Researcher: The target is a UPF0158 family protein from an unclassified Psychrosphaera: MIIDLDEIINAVEFVSASHVFDNEAYINRKSGDIIYIGDLIDEPAPSDLNEAGKYLQIPTKRALDLGKRLALDFTALNMPDKSGYILSVFSRSGAYERFKTLLDNRGQTENWYAYENNKIKVAVIDWCKANSINYT

The starting design is a 64-residue minibinder: NEGARERKRKLKNIFKKMKAILEELLEEAKKEGDSEENEEEKDKLAEAIDFIGRVIKRIAEILA

Modelled complex:
């Protein structure tokens, strides 16, 4: 089965709101359908969801390591003089607000968004390959 | 495929609902943060505000 890559990326976004929503998503390995589960989803969860080998759970961005490490990597590449500062930023809560302020002060905001979008796509592609998911 | 098109339409509608809920929560968190005097609770609210704002932005990009 061949699955639309953009749908998989959107499913990752759907499940990554998990701190606010109890969202989950699964690929049915046989049909290639994506099953969405959450309070805003009308359809009930499939009764066979726990059947071994039948479903593949869609990972969160955190599970794909697309949080703190991405910001650290971007800073090392584009603002290497701030590598020490950014480590201290991510040792405390509210880190992404301070990171956005740094990006804005350095004119790096659009470069960061492009970098982040690319790394999300690459991570989803790598995840598909690791799990034998064909995509278009 | 009609199933895939319907699934995509439903997901976009779900993202619209999620965005509306998140925008309301963001406003409430900002109001609570403005009146909160406990530094630990202010930090927790700031982290929540940052997370909610990031999710809103991503959803808006998906819906564009």

Where do they meet?

Modeller: Every structure here, and every gain, loss or tie, is computed rather than measured. The binder's first helix lies against the target's hydrophobic Phe14, Val20, Phe21, Tyr36 and Leu40, with basic side chains reaching nearby acidic residues. Its second helix meets the target around Glu13, Tyr96 and Lys100. Each mutant is compared with the baseline, the best design so far.

Researcher: Binder Phe15 rests on target Asn10 and Phe14. How does tyrosine in place of Phe15 change binding?

Modeller: It sharply erodes predicted binding. Tyrosine still touches target Phe14 and hydrogen-bonds to the backbone there and at Asn10, but binder Ile14 loses target Phe14. The new bonds may not repay the cost of burying a hydroxyl.

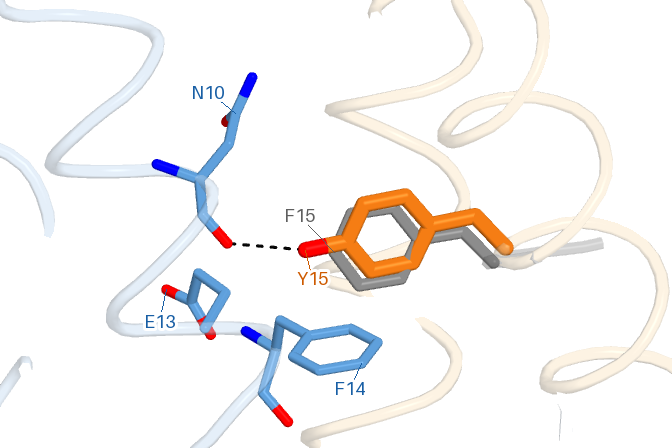
Tyrosine in place of Phe15 near target Asn10, Glu13 and Phe14, with the old side chain gray, the new one orange and target residues blue. Each close-up shows one of several predicted models, with close polar atoms joined by dashes; the text goes by what most predictions agree on, which may be fewer bonds.

Researcher: Binder Ile21 touches target Phe21 and Leu40. What is the consequence of valine in place of Ile21?

Modeller: Reduced binding is predicted. Valine reaches only target Phe21, and binder Leu11 loses target Phe14. The shorter side chain probably covers this hydrophobic patch less well.

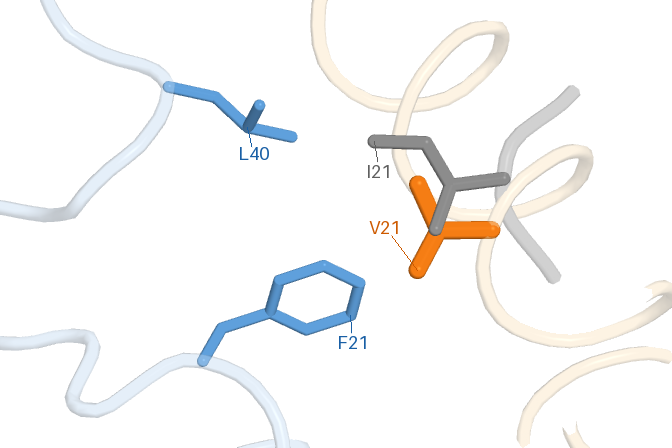
Valine in place of Ile21, beside target Phe21 and Leu40.

Researcher: Binder Arg7 forms salt bridges with target Glu7 and Asp33 and leans on Tyr36. Does lysine in place of Arg7 make the binder stick better?

Modeller: No, modelled binding stays roughly where it was, so arginine stays. Lysine keeps only the Asp33 bridge, and binder Leu11 loses target Phe14. A positive charge may be enough here.

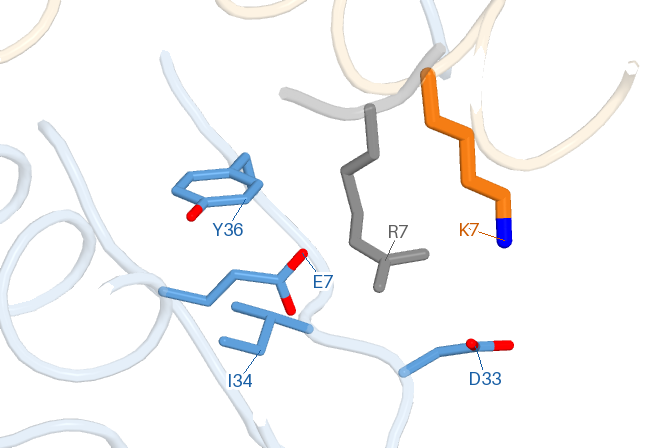
Lysine in place of Arg7, with target Glu7, Asp33 and Tyr36.

Researcher: Binder Leu22 contacts target Val20 and Phe21, while binder Arg54 lies on target Tyr96. Would phenylalanine in place of Leu22, with lysine in place of Arg54, mature affinity?

Modeller: No, predicted affinity falls steeply. Phenylalanine adds target Ala17, which binder Phe51 loses, and binder Leu25 gains target Val20. Lysine trades Tyr96 for a salt bridge to target Glu116. Crowding by the ring is plausible, but either change could be responsible.

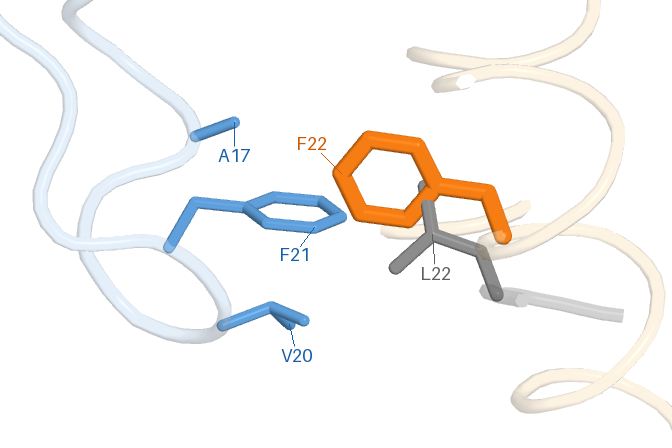
Phenylalanine in place of Leu22, with target Ala17, Val20 and Phe21.

Researcher: Binder Asp50 touches target Tyr96, hydrogen-bonds to the Glu97 backbone and pairs with Lys100. Does glutamine in place of Asp50 improve on the baseline?

Modeller: No, computed binding declines. Glutamine only grazes Tyr96, and the links from binder Arg7 to target Asp33 and binder Leu11 to target Phe14 also go. A neutral amide cannot form the Lys100 salt bridge, which likely contributes.

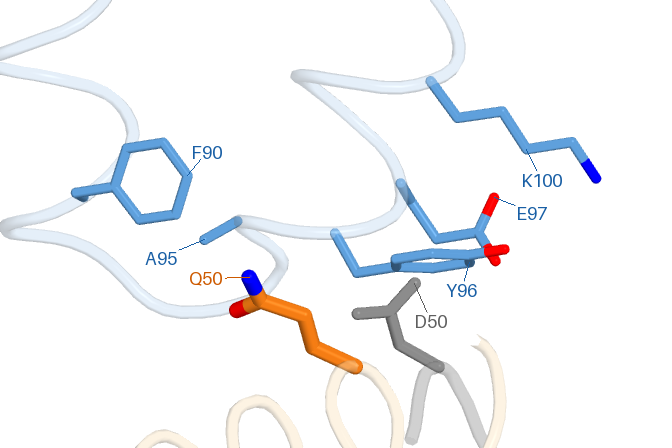
Glutamine in place of Asp50, near target Tyr96, Glu97 and Lys100.

Researcher: Binder Ile14 sits against target Phe14, Leu40 and Ile41. Does threonine in place of Ile14 help or harm?

Modeller: It helps predicted binding, and this mutant becomes the baseline. The smaller, more polar threonine keeps only target Ile41, and binder Glu47 loses target Ser93. These contacts do not explain the gain.

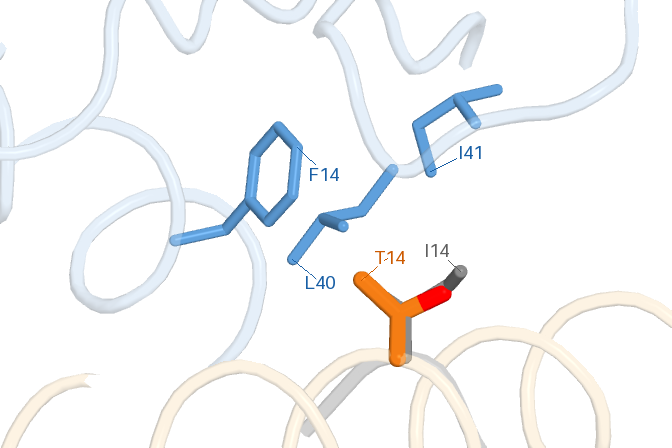
Threonine in place of Ile14, with target Phe14, Leu40 and Ile41.

Researcher: Binder Met18 now nestles among target Phe14, Phe21 and Leu40, and binder Ala46 skims target Gly94. How do glutamine in place of Met18 and leucine in place of Ala46 change binding?

Modeller: They greatly erode expected binding. The binder cannot be placed reliably, so its new contacts are unknown. Added polarity at one site or added bulk at the other could be the cause.

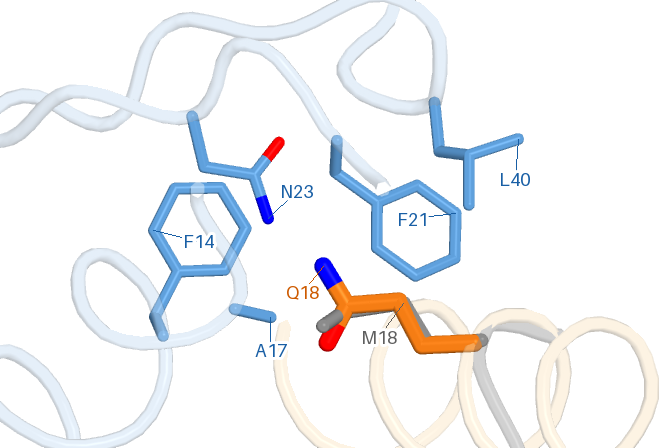
Glutamine in place of Met18, overlaid on the earlier pose near target Phe14, Phe21 and Leu40.

Researcher: Binder Met18 and Ile21 share target Phe21 and Leu40. What follows from isoleucine in place of Met18 plus tryptophan in place of Ile21?

Modeller: Much reduced binding is predicted, with no dependable arrangement of the complex. A branched residue and a large ring may fit this patch poorly, though their effects cannot be separated.

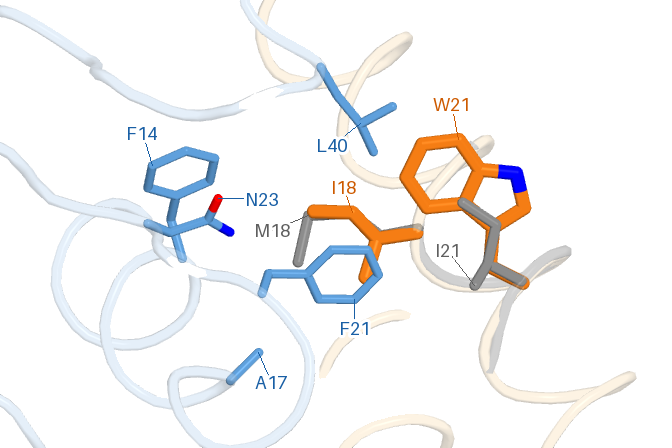
Isoleucine in place of Met18 and tryptophan in place of Ile21, overlaid on the earlier pose near target Phe14, Phe21 and Leu40.

Researcher: Binder Leu11 lies against target Phe14 and Tyr36, and binder Ile52 just brushes target Val20. Do tyrosine in place of Leu11 and tryptophan in place of Ile52 make it stick better?

Modeller: No, they make modelled binding far worse, and no trustworthy placement emerges. Both add aromatic bulk, which might keep the helices from seating.

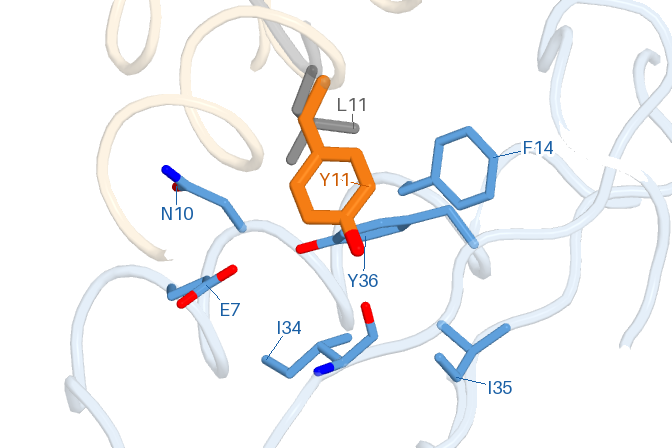
Tyrosine in place of Leu11, overlaid on the earlier pose near target Asn10, Phe14 and Tyr36.

Researcher: Would glutamine in place of Met18 alone, where methionine meets target Phe14, Phe21 and Leu40, mature affinity?

Modeller: No, it is enough by itself to erode predicted affinity severely. Glutamine keeps target Phe21 and Leu40 and hydrogen-bonds to Asn23, but loses Phe14, while binder Phe51 loses target Ala17. On this baseline, the lost packing probably outweighs the new bond.

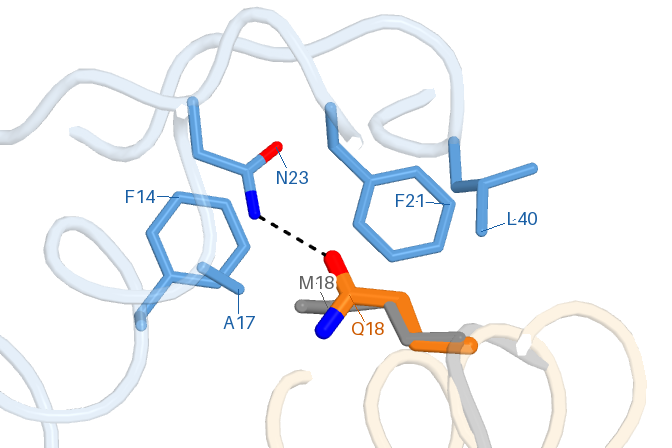
Glutamine in place of Met18, with target Phe14, Phe21, Asn23 and Leu40.

Researcher: Binder Leu22 touches target Val20 and Phe21, and binder Phe51 covers target Ala17, His19 and Val20. Do proline in place of Leu22 and asparagine in place of Phe51 improve on the baseline?

Modeller: Yes, predicted binding improves greatly, and both join Thr14 in the new baseline. Proline touches target Phe21, asparagine has no stable partner, and the binder shifts. Its Lys8 gains salt bridges to target Asp6 and Glu7, and its Phe15 gains target Glu13. Binder Arg7, Leu11 and Thr14 lose target Asp33, Phe14 and Ile41, respectively. Proline can bend a helix and removing a ring frees space, so the pair may let the binder settle differently, but neither can be credited alone.

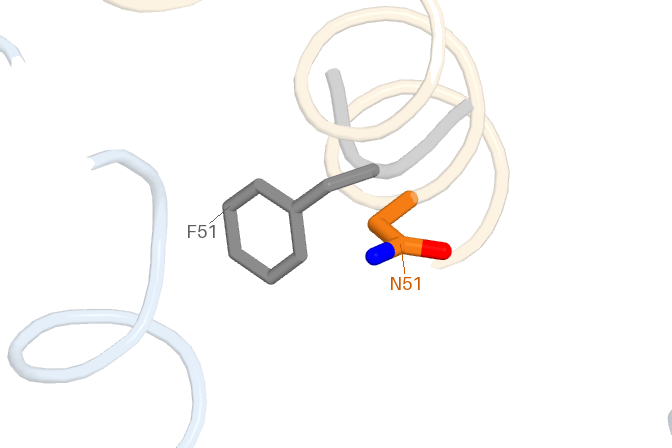
Asparagine in place of Phe51, with the old binder overlaid on the new pose and no target residue near enough to draw.

Researcher: Binder Leu25 now rests on target Val20. Does glutamate in place of Leu25 help or harm?

Modeller: It harms computed binding badly, leaving the binder's position uncertain. A charged group probably pays heavily for shedding water against valine.

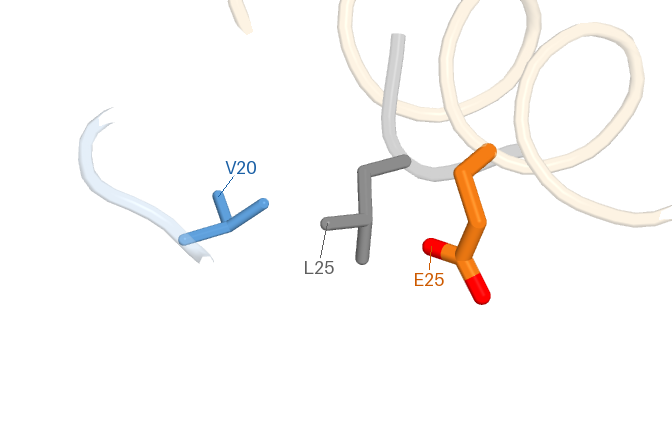
Glutamate in place of Leu25, overlaid on the earlier pose beside target Val20.

Researcher: Binder Lys10 pairs with target Glu43, and binder Pro22 touches target Phe21. How do arginine in place of Lys10 and methionine in place of Pro22 change binding?

Modeller: They strongly erode predicted binding. Both keep those partners, but the binder moves. Its Arg54 and Arg58 gain target Glu116 and Glu13, respectively, while salt bridges break from its Arg7 to target Glu7 and its Lys8 to target Asp4 and Asp6. Proline may support the baseline's orientation, though this pair does not isolate it.

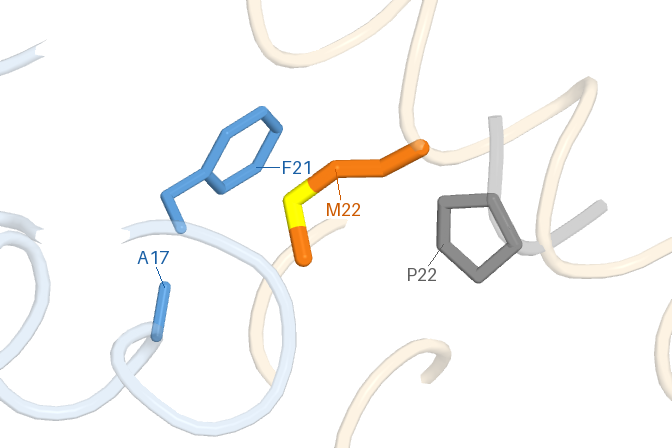
Methionine in place of Pro22 near target Ala17 and Phe21, with the old binder overlaid on the new pose.

Researcher: Binder Met18 still contacts target Phe14, Phe21 and Leu40. What is the consequence of isoleucine in place of Met18 by itself?

Modeller: Greatly reduced binding is expected. Isoleucine retains only Leu40, and the binder shifts. Its Leu25 gains target Phe21 and its Glu39 gains target Gly94 and Arg98, but its Lys8 loses target Asp4, Asp6 and Glu7. A shorter, branched side chain seems unable to reach across the patch.

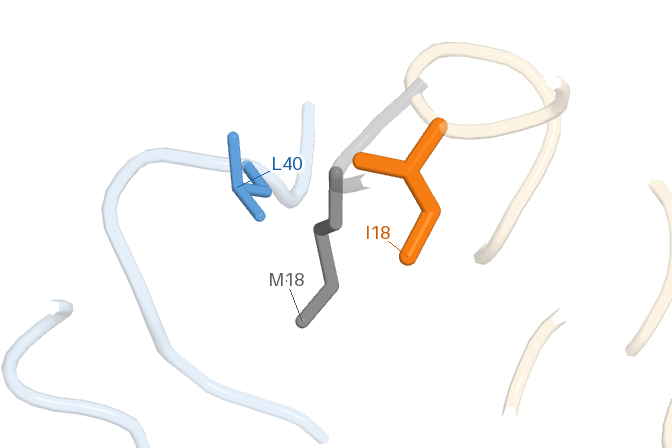
Isoleucine in place of Met18 beside target Leu40, with the old binder overlaid on the new pose.

Researcher: Binder Lys44 leans on target His19, and binder Val55 on target Glu13. Do leucine in place of Lys44 and isoleucine in place of Val55 make it stick better?

Modeller: No, modelled binding stays about level, and neither is kept. Both preserve their contacts, suggesting that these spots accept some variation in aliphatic shape.

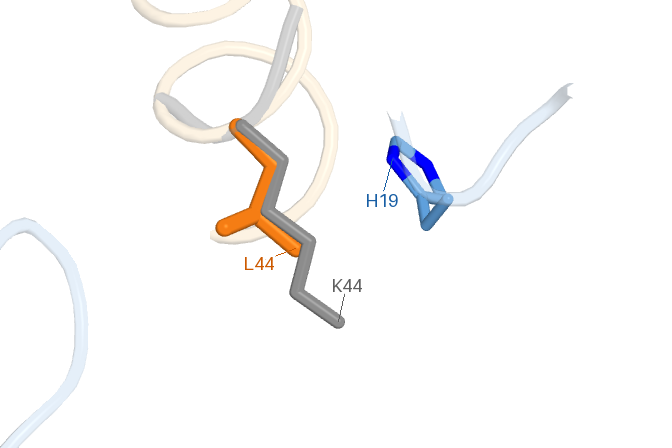
Leucine in place of Lys44, beside target His19.

Researcher: Binder Leu11 now touches target Asn10 and Tyr36. Binder Asp43 sits against target Gly94 and Tyr96 and hydrogen-bonds to the backbone of Ala95, Tyr96 and Glu97. Would glutamate in place of Leu11, with valine in place of Asp43, mature affinity?

Modeller: No, predicted affinity drops sharply, with no reliable structure to inspect. Aspartate suits the exposed backbone amides at the start of a target helix, whereas valine's side chain cannot bond to them. Glutamate also brings negative charge toward an acidic region. Either could account for the loss.

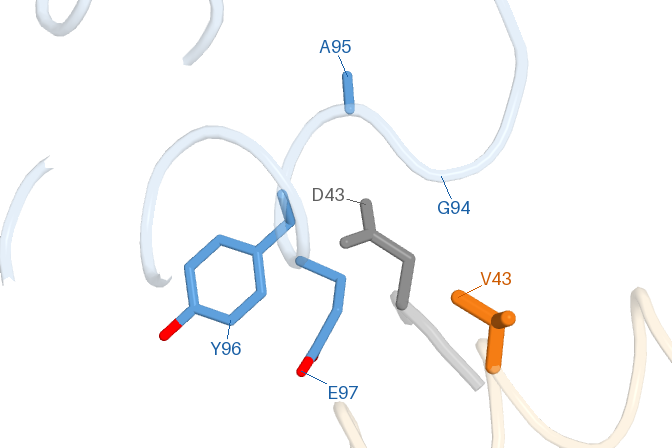
Valine in place of Asp43, with target Gly94, Ala95, Tyr96 and Glu97.

Researcher: Binder Met18 spans target Phe14, Phe21 and Leu40, while the binder's terminal Ala64 has no lasting contact. Do glutamine in place of Met18 and glutamine in place of Ala64 improve on the baseline?

Modeller: No, computed binding is on a par, so the baseline stands. Binder Gln18 keeps methionine's partners and hydrogen-bonds to target Asn23, binder Gln64 stays free, and binder Ile21 loses target Leu40. Retaining target Phe14 in this orientation may explain why glutamine is now tolerated, although a contribution from Gln64 cannot be excluded.

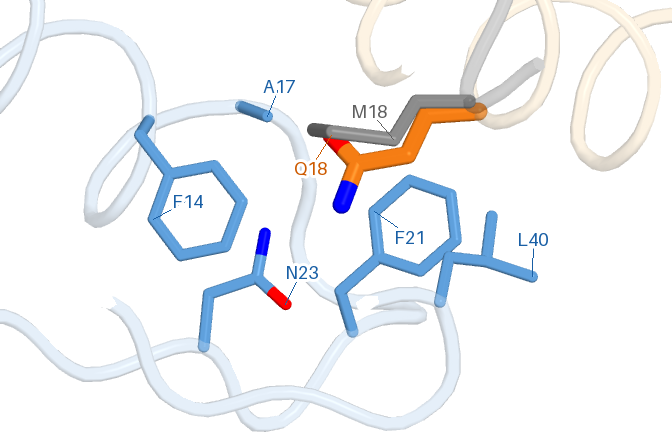
Glutamine in place of Met18, among target Phe14, Phe21, Asn23 and Leu40.

Researcher: Which design is best overall?

Modeller: The one with threonine in place of Ile14, proline in place of Leu22 and asparagine in place of Phe51. It is predicted to bind far better than the start, with a confidently modelled interface: NEGARERKRKLKNTFKKMKAIPEELLEEAKKEGDSEENEEEKDKLAEAIDNIGRVIKRIAEILA

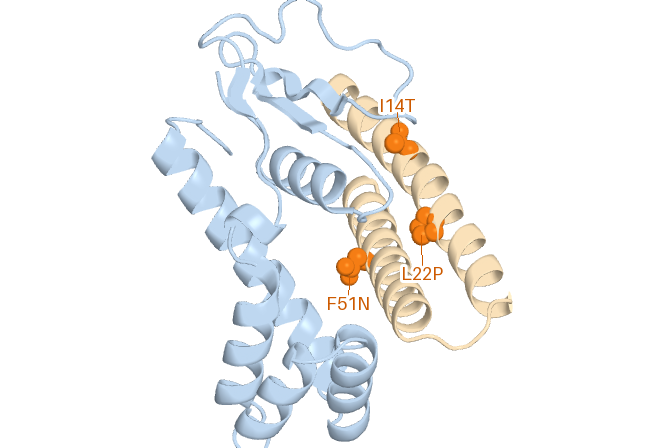
The final complex, with the target pale blue, the binder pale orange and side chains that differ from the start as orange spheres.

Researcher: What does this target want from a binder?

Modeller: On the first helix, the predictions favor positive charges at binder positions 7, 8 and 10, facing target Asp4, Asp6, Glu7 and Glu43. Next to them, hydrophobic binder Leu11, Phe15, Met18, Ile21 and Leu25 cover target Tyr36, Phe14, Phe21, Leu40 and Val20. Binder position 18 seems to need a long, flexible side chain: methionine suits both orientations, glutamine only the later one.

On the second helix, they favor binder Asp43 against the target backbone from Ala95 to Glu97, and binder Asp50 beside target Tyr96 and Lys100, though Asp43 is never changed alone. They also favor binder Thr14, and Pro22 together with Asn51, all smaller than the residues they replace.

In the binder, they disfavor tyrosine at 15, isoleucine at 18, valine at 21 and glutamate at 25. Added aromatic bulk also fares poorly, though only in paired changes. How the whole binder seats appears to matter more than gaining a local contact.